# Fitting a nanobody to a DUF4878 protein

Our target is a DUF4878 domain-containing protein from Bacteroidota.

Target sequence: MTKRIFSIFLIALVFISCNNNEKPTTAIDTGRLFIRTTLDGNFTDAEPLLYKDTINIELFDSYKNFYNSHISEADKKSYKESDYTINKYQDLNDSTAVINYSNSYMKKPMEVKIIRDKGEWKIDFKHTSAGNTSN

Starting nanobody, numbered sequentially along the chain: QVQLQESGGGLVQAGGSLRLSCKASGISSNAAMTTWYRQAPGKERELVALIIGNMFAETVDSVKGRFTISRDNVQNTVYLEMNNLKPEDTAVYYCNALDSDDDEDYWGQGTQVTVSS

Modelled complex:
Amino acid sequence: MTKRIFSIFLIALVFISCNNNEKPTTAIDTGRLFIRTTLDGNFTDAEPLLYKDTINIELFDSYKNFYNSHISEADKKSYKESDYTINKYQDLNDSTAVINYSNSYMKKPMEVKIIRDKGEWKIDFKHTSAGNTSN
Amino acid sequence: QVQLQESGGGLVQAGGSLRLSCKASGISSNAAMTTWYRQAPGKERELVALIIGNMFAETVDSVKGRFTISRDNVQNTVYLEMNNLKPEDTAVYYCNALDSDDDEDYWGQGTQVTVSS
């Protein structure tokens, strides 16, 4: 009986003491970090959160290029100063979640899809939902 | 085979409004990115607006506040709503769509917008 309890404590200590303390460990925290870093224009910190398929990489690069080339410094500042509200969070299954959110600058509902890949939660940037989006 | 069809262009007086549509067929429902461009006579093609997934929909600064991009994912159609049109908005408007299933983008044939003073 004591051997099983001891093994559980060893596993827990390894997770707490040895693992990286900087990356999010839940779907919702992964989504929150992606929303905040993209509002900040911090693509260096946003990019590692992506599920790295070819399409997601292309979309993210297009977003970076548009942000850098076609968004005014005033609008960049407004995004960076904005807050966001989570309107709805859904666990669709053990490997998929969706966040519906709005930022306080544009106020339009948007969605972030988060998928589990090899034990880590990642952003599926190519996700579209039924319904309309606008800017 | 993916096909794009622009529509909604025409002749309008300055201050008027038009709504352009870019309808995709031959894909399930997922243009992962749709971009509007325009080309005025004697000018290079220029970017107007971009919509990516459910996360990003923006217009370039020169039309911000006047143009709005939106998507109907059920109809697989992207709209460009153009308000307070000016003669300098006169151009052929093209949509481009990146299909989420292959690494190719597709172009429509364009729709003419003419804004008279």

Every structure and outcome here is a computed prediction, not a laboratory measurement.

## CDR2 and the target loop around Phe125

Round one makes four substitutions in the binder: A31M in CDR1, L50F and I51V in CDR2, and D99H in CDR3. Leu50 rests on target Phe66, Ala31 and Asp99 graze target Thr128 and Ile55 respectively, and Ile51 has no steady partner. If these are introduced, the predicted verdict is a large impairment. No reliable pose emerges. The bulkier Phe50 may crowd the target helix, but we cannot single it out.

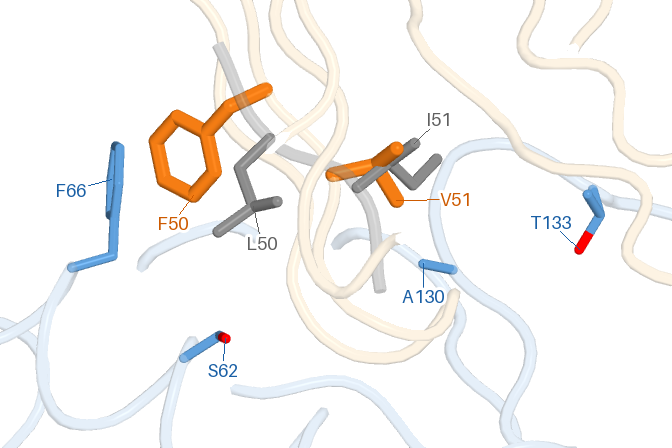
L50F and I51V near target Phe66 and Thr133, with old side chains gray, new ones orange and target residues blue. In every panel, a dashed line is a polar contact in that particular model; some don't hold up in repeat predictions, and the text doesn't count them.

Round two, again from the start, brings I52T, G53N, N54I and D99A. Ile52 lies against target Leu59, Ser62, Tyr63 and Phe125, while Asn54 hydrogen-bonds to target Glu111, His127 and Ser129. Gly53 and Asp99 touch only lightly. According to the model, the set greatly decreases binding. The nanobody finds no convincing position, plausibly because a greasy contact turns polar just as a polar one turns greasy.

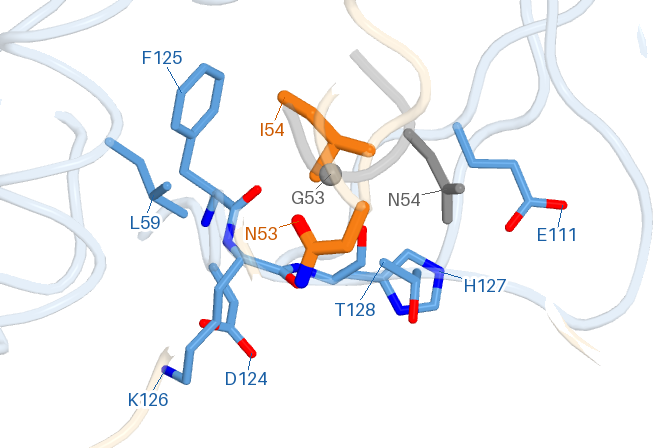
N54I and G53N laid onto the earlier pose, beside target Glu111, Phe125 and His127.

Round three pairs G53S with N54S. Gly53 skims target Phe125, His127 and Thr128, next to Asn54's hydrogen bonds. This binder is predicted to stick better than the start, and it becomes the best design so far. Ser53 bonds to the backbone of target Phe125 and leans on target Lys126. Ser54 keeps the backbone pairing with target Glu111 and His127 and adds a bond to the backbone of target Ser129. Small hydroxyl side chains seem to suit this loop.

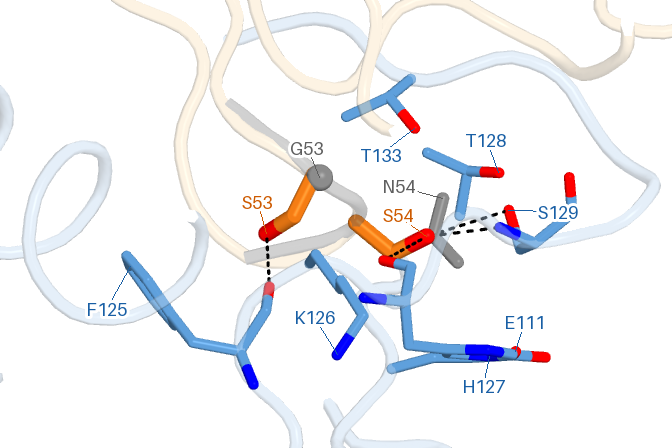
N54S and G53S with target Glu111 and Phe125 through Ser129.

Round four tries I52L, A57L and D103S. Ile52 occupies the patch around target Leu59, Ala57 touches target Asn135, and Asp103 meets target Ile55, close to the like charge of target Glu58. On this prediction, binding would be far weaker. With no trustworthy pose, we can only guess that leucine's shape fits poorly at 52, 57 or both.

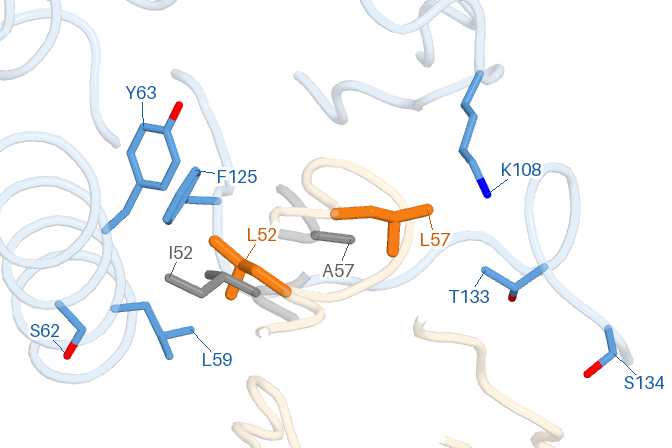
I52L and A57L near target Leu59, Tyr63, Phe125 and Ser134.

Round five makes S53T and T59N. Ser53 holds the backbone of target Phe125, and the binder's Thr59 brushes target Phe66. The computed effect on binding is strongly detrimental, and the pose becomes uncertain. Threonine keeps the hydroxyl, so its extra methyl may lack room, although Asn59 could also be responsible.

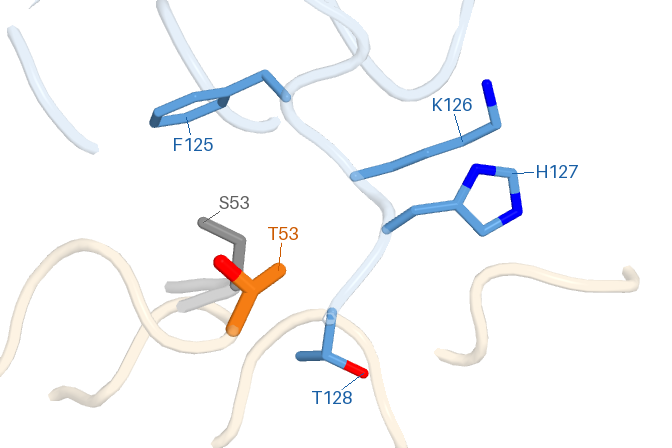
S53T beside target Phe125, Lys126, His127 and Thr128.

## The aromatic patch around target Tyr63

Round six combines I52P, F56A and T59S. Ile52 and Phe56 both contact target Tyr63, and Phe56 also covers target Phe66 and Ile71. Thr59 is peripheral. This form is expected to grip far less tightly. The model cannot place it reliably, probably because alanine removes a broad hydrophobic surface while proline constrains the CDR2 backbone.

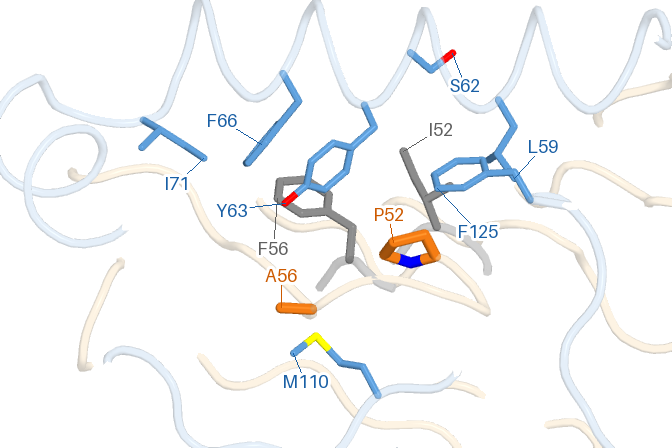
I52P and F56A near target Leu59, Tyr63, Phe66 and Ile71.

Round seven changes each CDR, with A32P, M55F and D105H. Ala32 touches target Leu59, Met55 sits among target Phe34, Tyr101, Val112 and Phe125, and Asp105 has no stable contact. With these introduced, the predicted verdict is improvement, and we carry all three forward. Phe55 trades target Tyr101 for Thr38 and Tyr63, Pro32 adds target Lys126, and His105 hydrogen-bonds to target Glu58. A ring in an aromatic pocket and one less acid near a glutamate could both help.

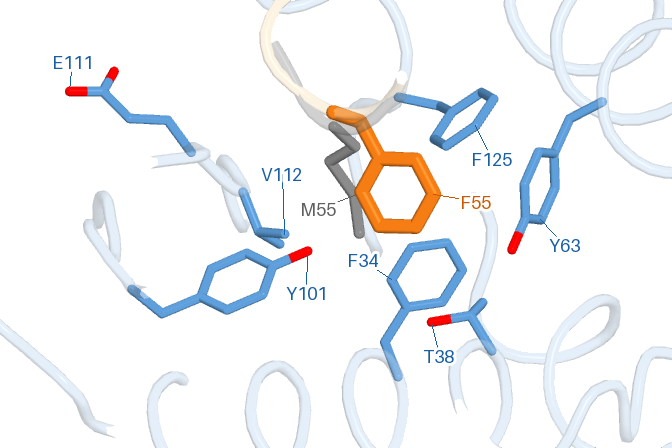
M55F among target Phe34, Thr38, Tyr63, Val112 and Phe125.

Round eight brings M33L, S54G, F55Y and F56L. Met33 lies on target Leu59 and Ser62, Ser54 pairs with target Glu111 and His127, and both phenylalanines meet target Tyr63. According to the model, binding decreases sharply. Tyr55 gains a hydrogen bond to target Thr38, but Gly54 makes none of serine's bonds, Ser53 lets go, and both leucines reach less of the target. Glycine's flexibility may loosen the whole turn.

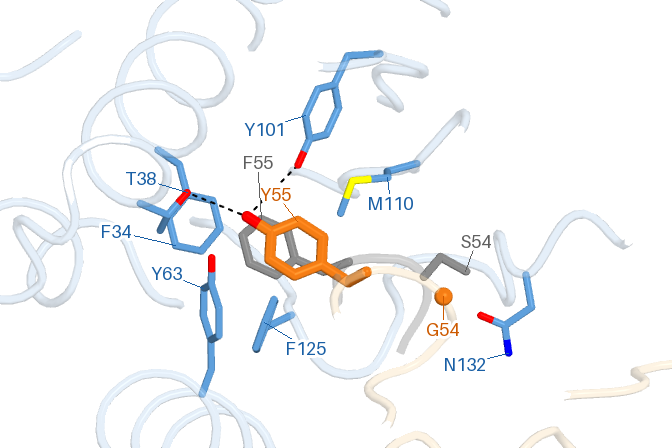
F55Y and S54G near target Phe34, Thr38, Met110 and Phe125.

Round nine applies I51Y, S54L and E58Y. Ile51 now touches target Thr133, Ser54 bonds to the target loop, and the binder's Glu58 bonds to target Tyr79 and Asn135. This binder is predicted to stick far worse than the best design so far. Tyr58 finds bonds to target Ser72 and Asp75, yet Tyr51 disengages and Leu54 no longer bonds to target His127 or Ser129. New contacts elsewhere apparently cannot replace that polar anchoring.

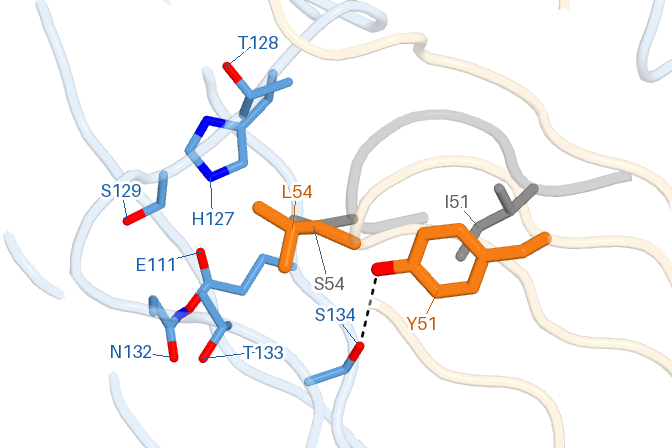
S54L and I51Y beside target Glu111, His127, Ser129 and Thr133.

Round ten makes S54G, F55E and F56Y, changing the serine paired with target Glu111 and both rings against target Tyr63. On this prediction, binding would be much weaker. The binder shifts, leaving Glu55 against only target Met110, Gly54 hardly in contact, and Tyr56 off target Phe66. Burying a carboxylate among hydrophobic residues is costly, which may explain the move.

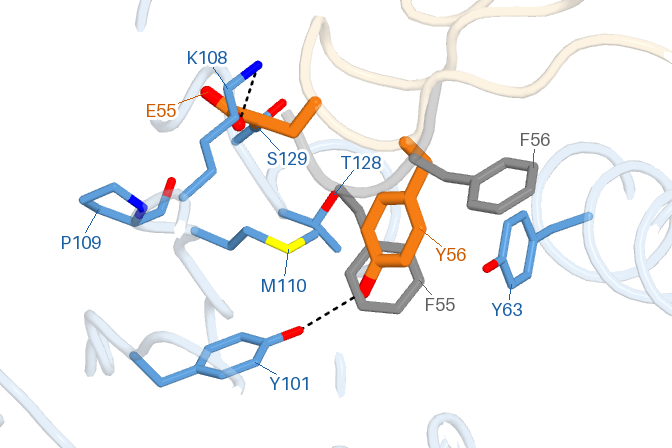
F55E and F56Y near target Tyr63, Tyr101 and Met110, with the old binder laid onto the new pose.

## The flanks of the CDR2 turn

Round eleven tries S29V, S54N, E58G and D103E. Ser29 has no partner, Ser54 holds the target loop, binder Glu58 bonds to target Tyr79 and Asn135, and Asp103 touches target Ile55. The computed effect is about neutral, so nothing is kept. Asn54 preserves the backbone pairing, Glu103 adds target Thr54, and Gly58 gives up glutamate's bonds. Those bonds seem dispensable, unless other gains offset them.

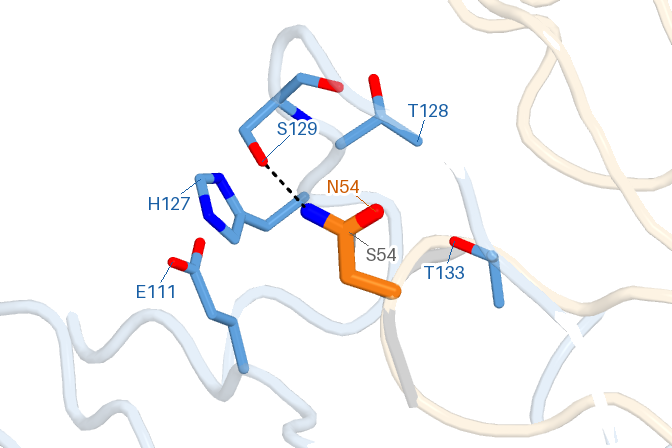
S54N beside target Glu111, His127, Thr128 and Ser129.

Round twelve combines M33F, L50M, S53N and A57L. The old residues contact, in order, target Leu59, Phe66, Phe125 and Asn135. This form is expected to grip much less tightly. Asn53 still bonds to the target backbone, but Leu57 loses target Asn135, and Pro32 and Ile52 both leave target Leu59. The added bulk may be prying the surfaces apart.

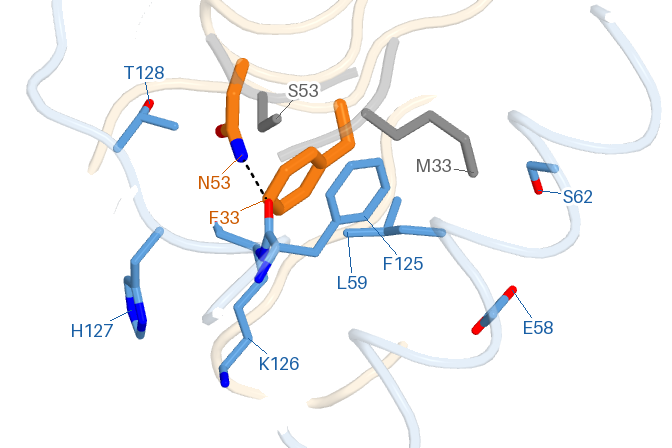
S53N and M33F near target Leu59, Phe125 and Lys126.

Round thirteen brings N30V, M33A, L50S and A57T. Asn30 rests on target Thr128, and the others again meet target Leu59, Phe66 and Asn135. If these go in, the predicted verdict is essentially no change, and we leave them behind. Ala33 nearly loses contact, Val30 and Ser50 keep their partners, and Thr57 retains its backbone bond while adding target Thr133. Positions 33 and 50 appear to tolerate smaller side chains.

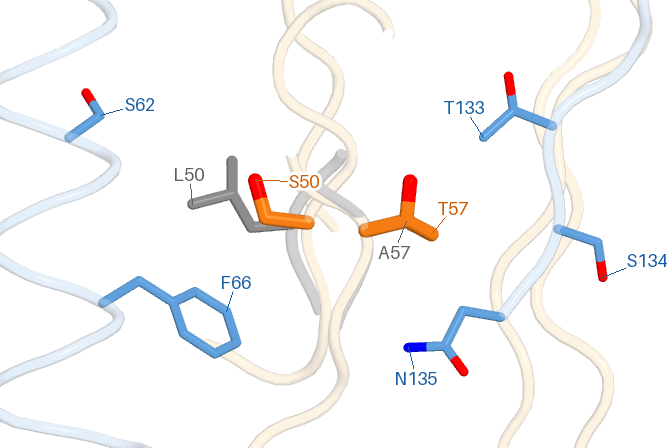
A57T and L50S near target Phe66, Thr133 and Asn135.

Round fourteen makes S29V, I52V, E58G and D103E. Ile52 spans target Leu59, Ser62, Tyr63 and Phe125, and the others start as in round eleven. According to the model, the set increases binding, giving a new best design so far. Val52 keeps only target Leu59 and Phe125, Glu103 reaches target Thr54, and Asn30 gains bonds to target Thr128 and Ser129. Valine may let CDR1 settle closer. However, this design differs from round eleven's at both 52 and 54, so valine's contribution is not isolated.

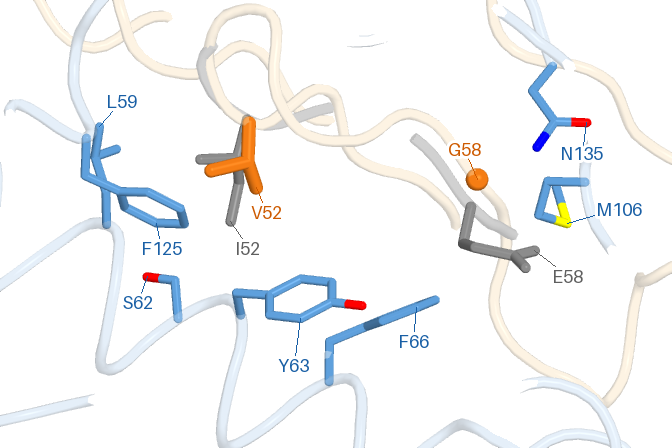
I52V and E58G near target Leu59, Tyr63, Phe66 and Phe125.

## The Phe55 pocket and neighbouring CDR1

Round fifteen pairs F55L with F56Y. Phe55 fills the pocket around target Phe34 and Val112, and Phe56 lies on target Tyr63 and Phe66. This binder is predicted to stick far worse than the best design so far. Tyr56 keeps those neighbours, but Leu55 misses target Val112 and Ser53 loses its bond to target Phe125. Leucine may underfill the pocket, or tyrosine's hydroxyl may be awkward to bury.

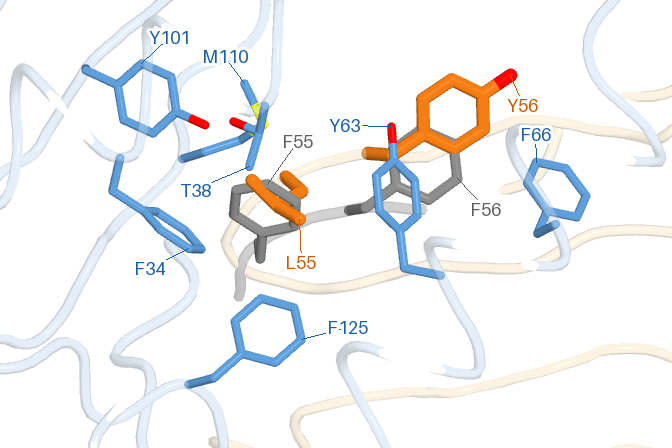
F55L and F56Y among target Phe34, Tyr63, Phe66 and Phe125.

Round sixteen applies S53H, F55L and F56M, replacing the serine bonded to target Phe125 and the same two rings. On this prediction, binding would be far weaker. His53 keeps that bond, but the binder moves, Leu55 leaves target Phe34, Thr38 and Val112, and Asn30 loses bonds to the target loop. Flexible side chains may seat CDR2 less precisely than rings, and histidine may crowd it.

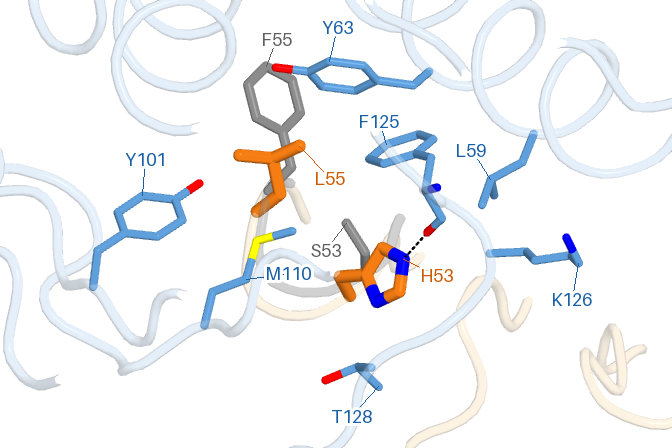
F55L and S53H near target Tyr63, Met110 and Phe125, with the old binder laid onto the new pose.

Round seventeen tries A31P, T34V, V52I and D101N. Val52 touches target Leu59 and Phe125, Ala31 grazes target Thr128, and Thr34 and Asp101 lack steady partners. The computed effect is roughly neutral, so these are not retained. Ile52 regains target Ser62 and Tyr63, while the other three make no new contacts. Either of these branched hydrophobic residues seems to fit at 52.

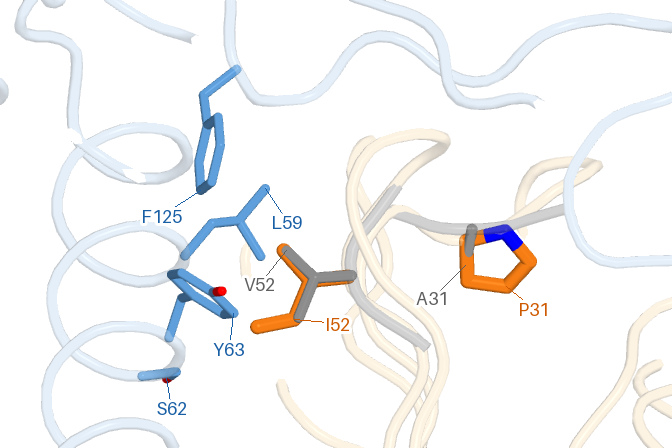
V52I and A31P with target Leu59, Ser62, Tyr63 and Phe125.

Round eighteen pairs N30H with V52A. Asn30 hydrogen-bonds to target Thr128 and Ser129, and Val52 bridges target Leu59 and Phe125. This form is expected to grip far less tightly. Neither new residue holds a steady contact. Alanine is probably too short, and histidine may not reproduce asparagine's bonding geometry.

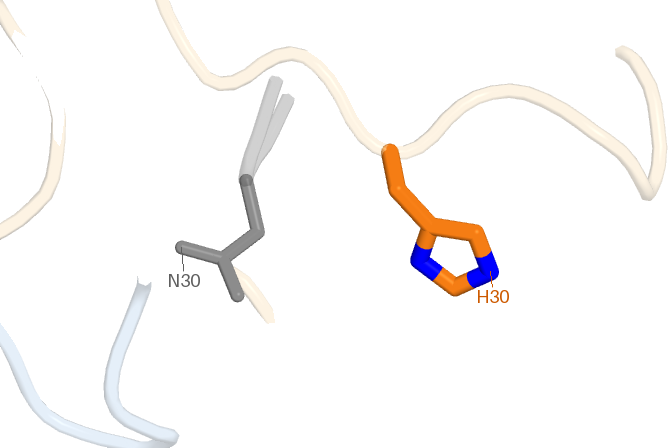
N30H with the old binder laid onto the new pose and no target residue near enough to draw.

## What this target wants

The overall best is the design from round fourteen, predicted to bind far better than the start, with a confidently modelled interface. It carries S29V, A32P, I52V, G53S, N54S, M55F, E58G, D103E and D105H.

Final sequence: QVQLQESGGGLVQAGGSLRLSCKASGISVNAPMTTWYRQAPGKERELVALIVSSFFAGTVDSVKGRFTISRDNVQNTVYLEMNNLKPEDTAVYYCNALDSDDEEHYWGQGTQVTVSS

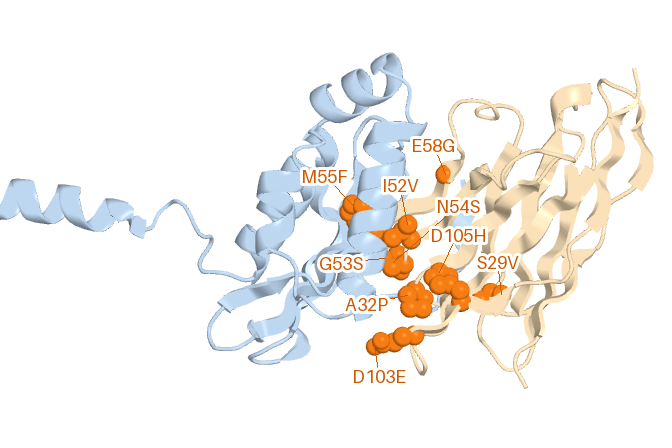
The whole final complex, with the target pale blue, the binder pale orange and side chains that differ from the start as orange spheres.

Because the substitutions come in groups, our preferences for single positions are inferences. The predictions favor an interface carried by the binder's CDR2. That means valine or isoleucine at 52, serine at 53, and serine or asparagine at 54 to hydrogen-bond with the target loop. It also means phenylalanine at 55 for the pocket around target Phe34, and at 56 against target Tyr63 and Phe66.

Around that core, the favored design has Asn30 bonding to target Thr128, Pro32 on target Leu59, and His105 facing target Glu58. The framework contributes a salt bridge from Lys64 to target Asp75, and backbone pairing from Ile69 and Arg71 to target Asn135 and Thr133. Binder positions 33, 50 and 58 appear able to shrink.

The predictions argue against side chains larger than serine at 53, glycine or hydrophobic residues at 54, leucine, tyrosine or glutamate at 55, replacing Phe56, and leucine at 57. Above all, they favor keeping the CDR2 turn seated, with its rings buried and its hydrogen bonds intact.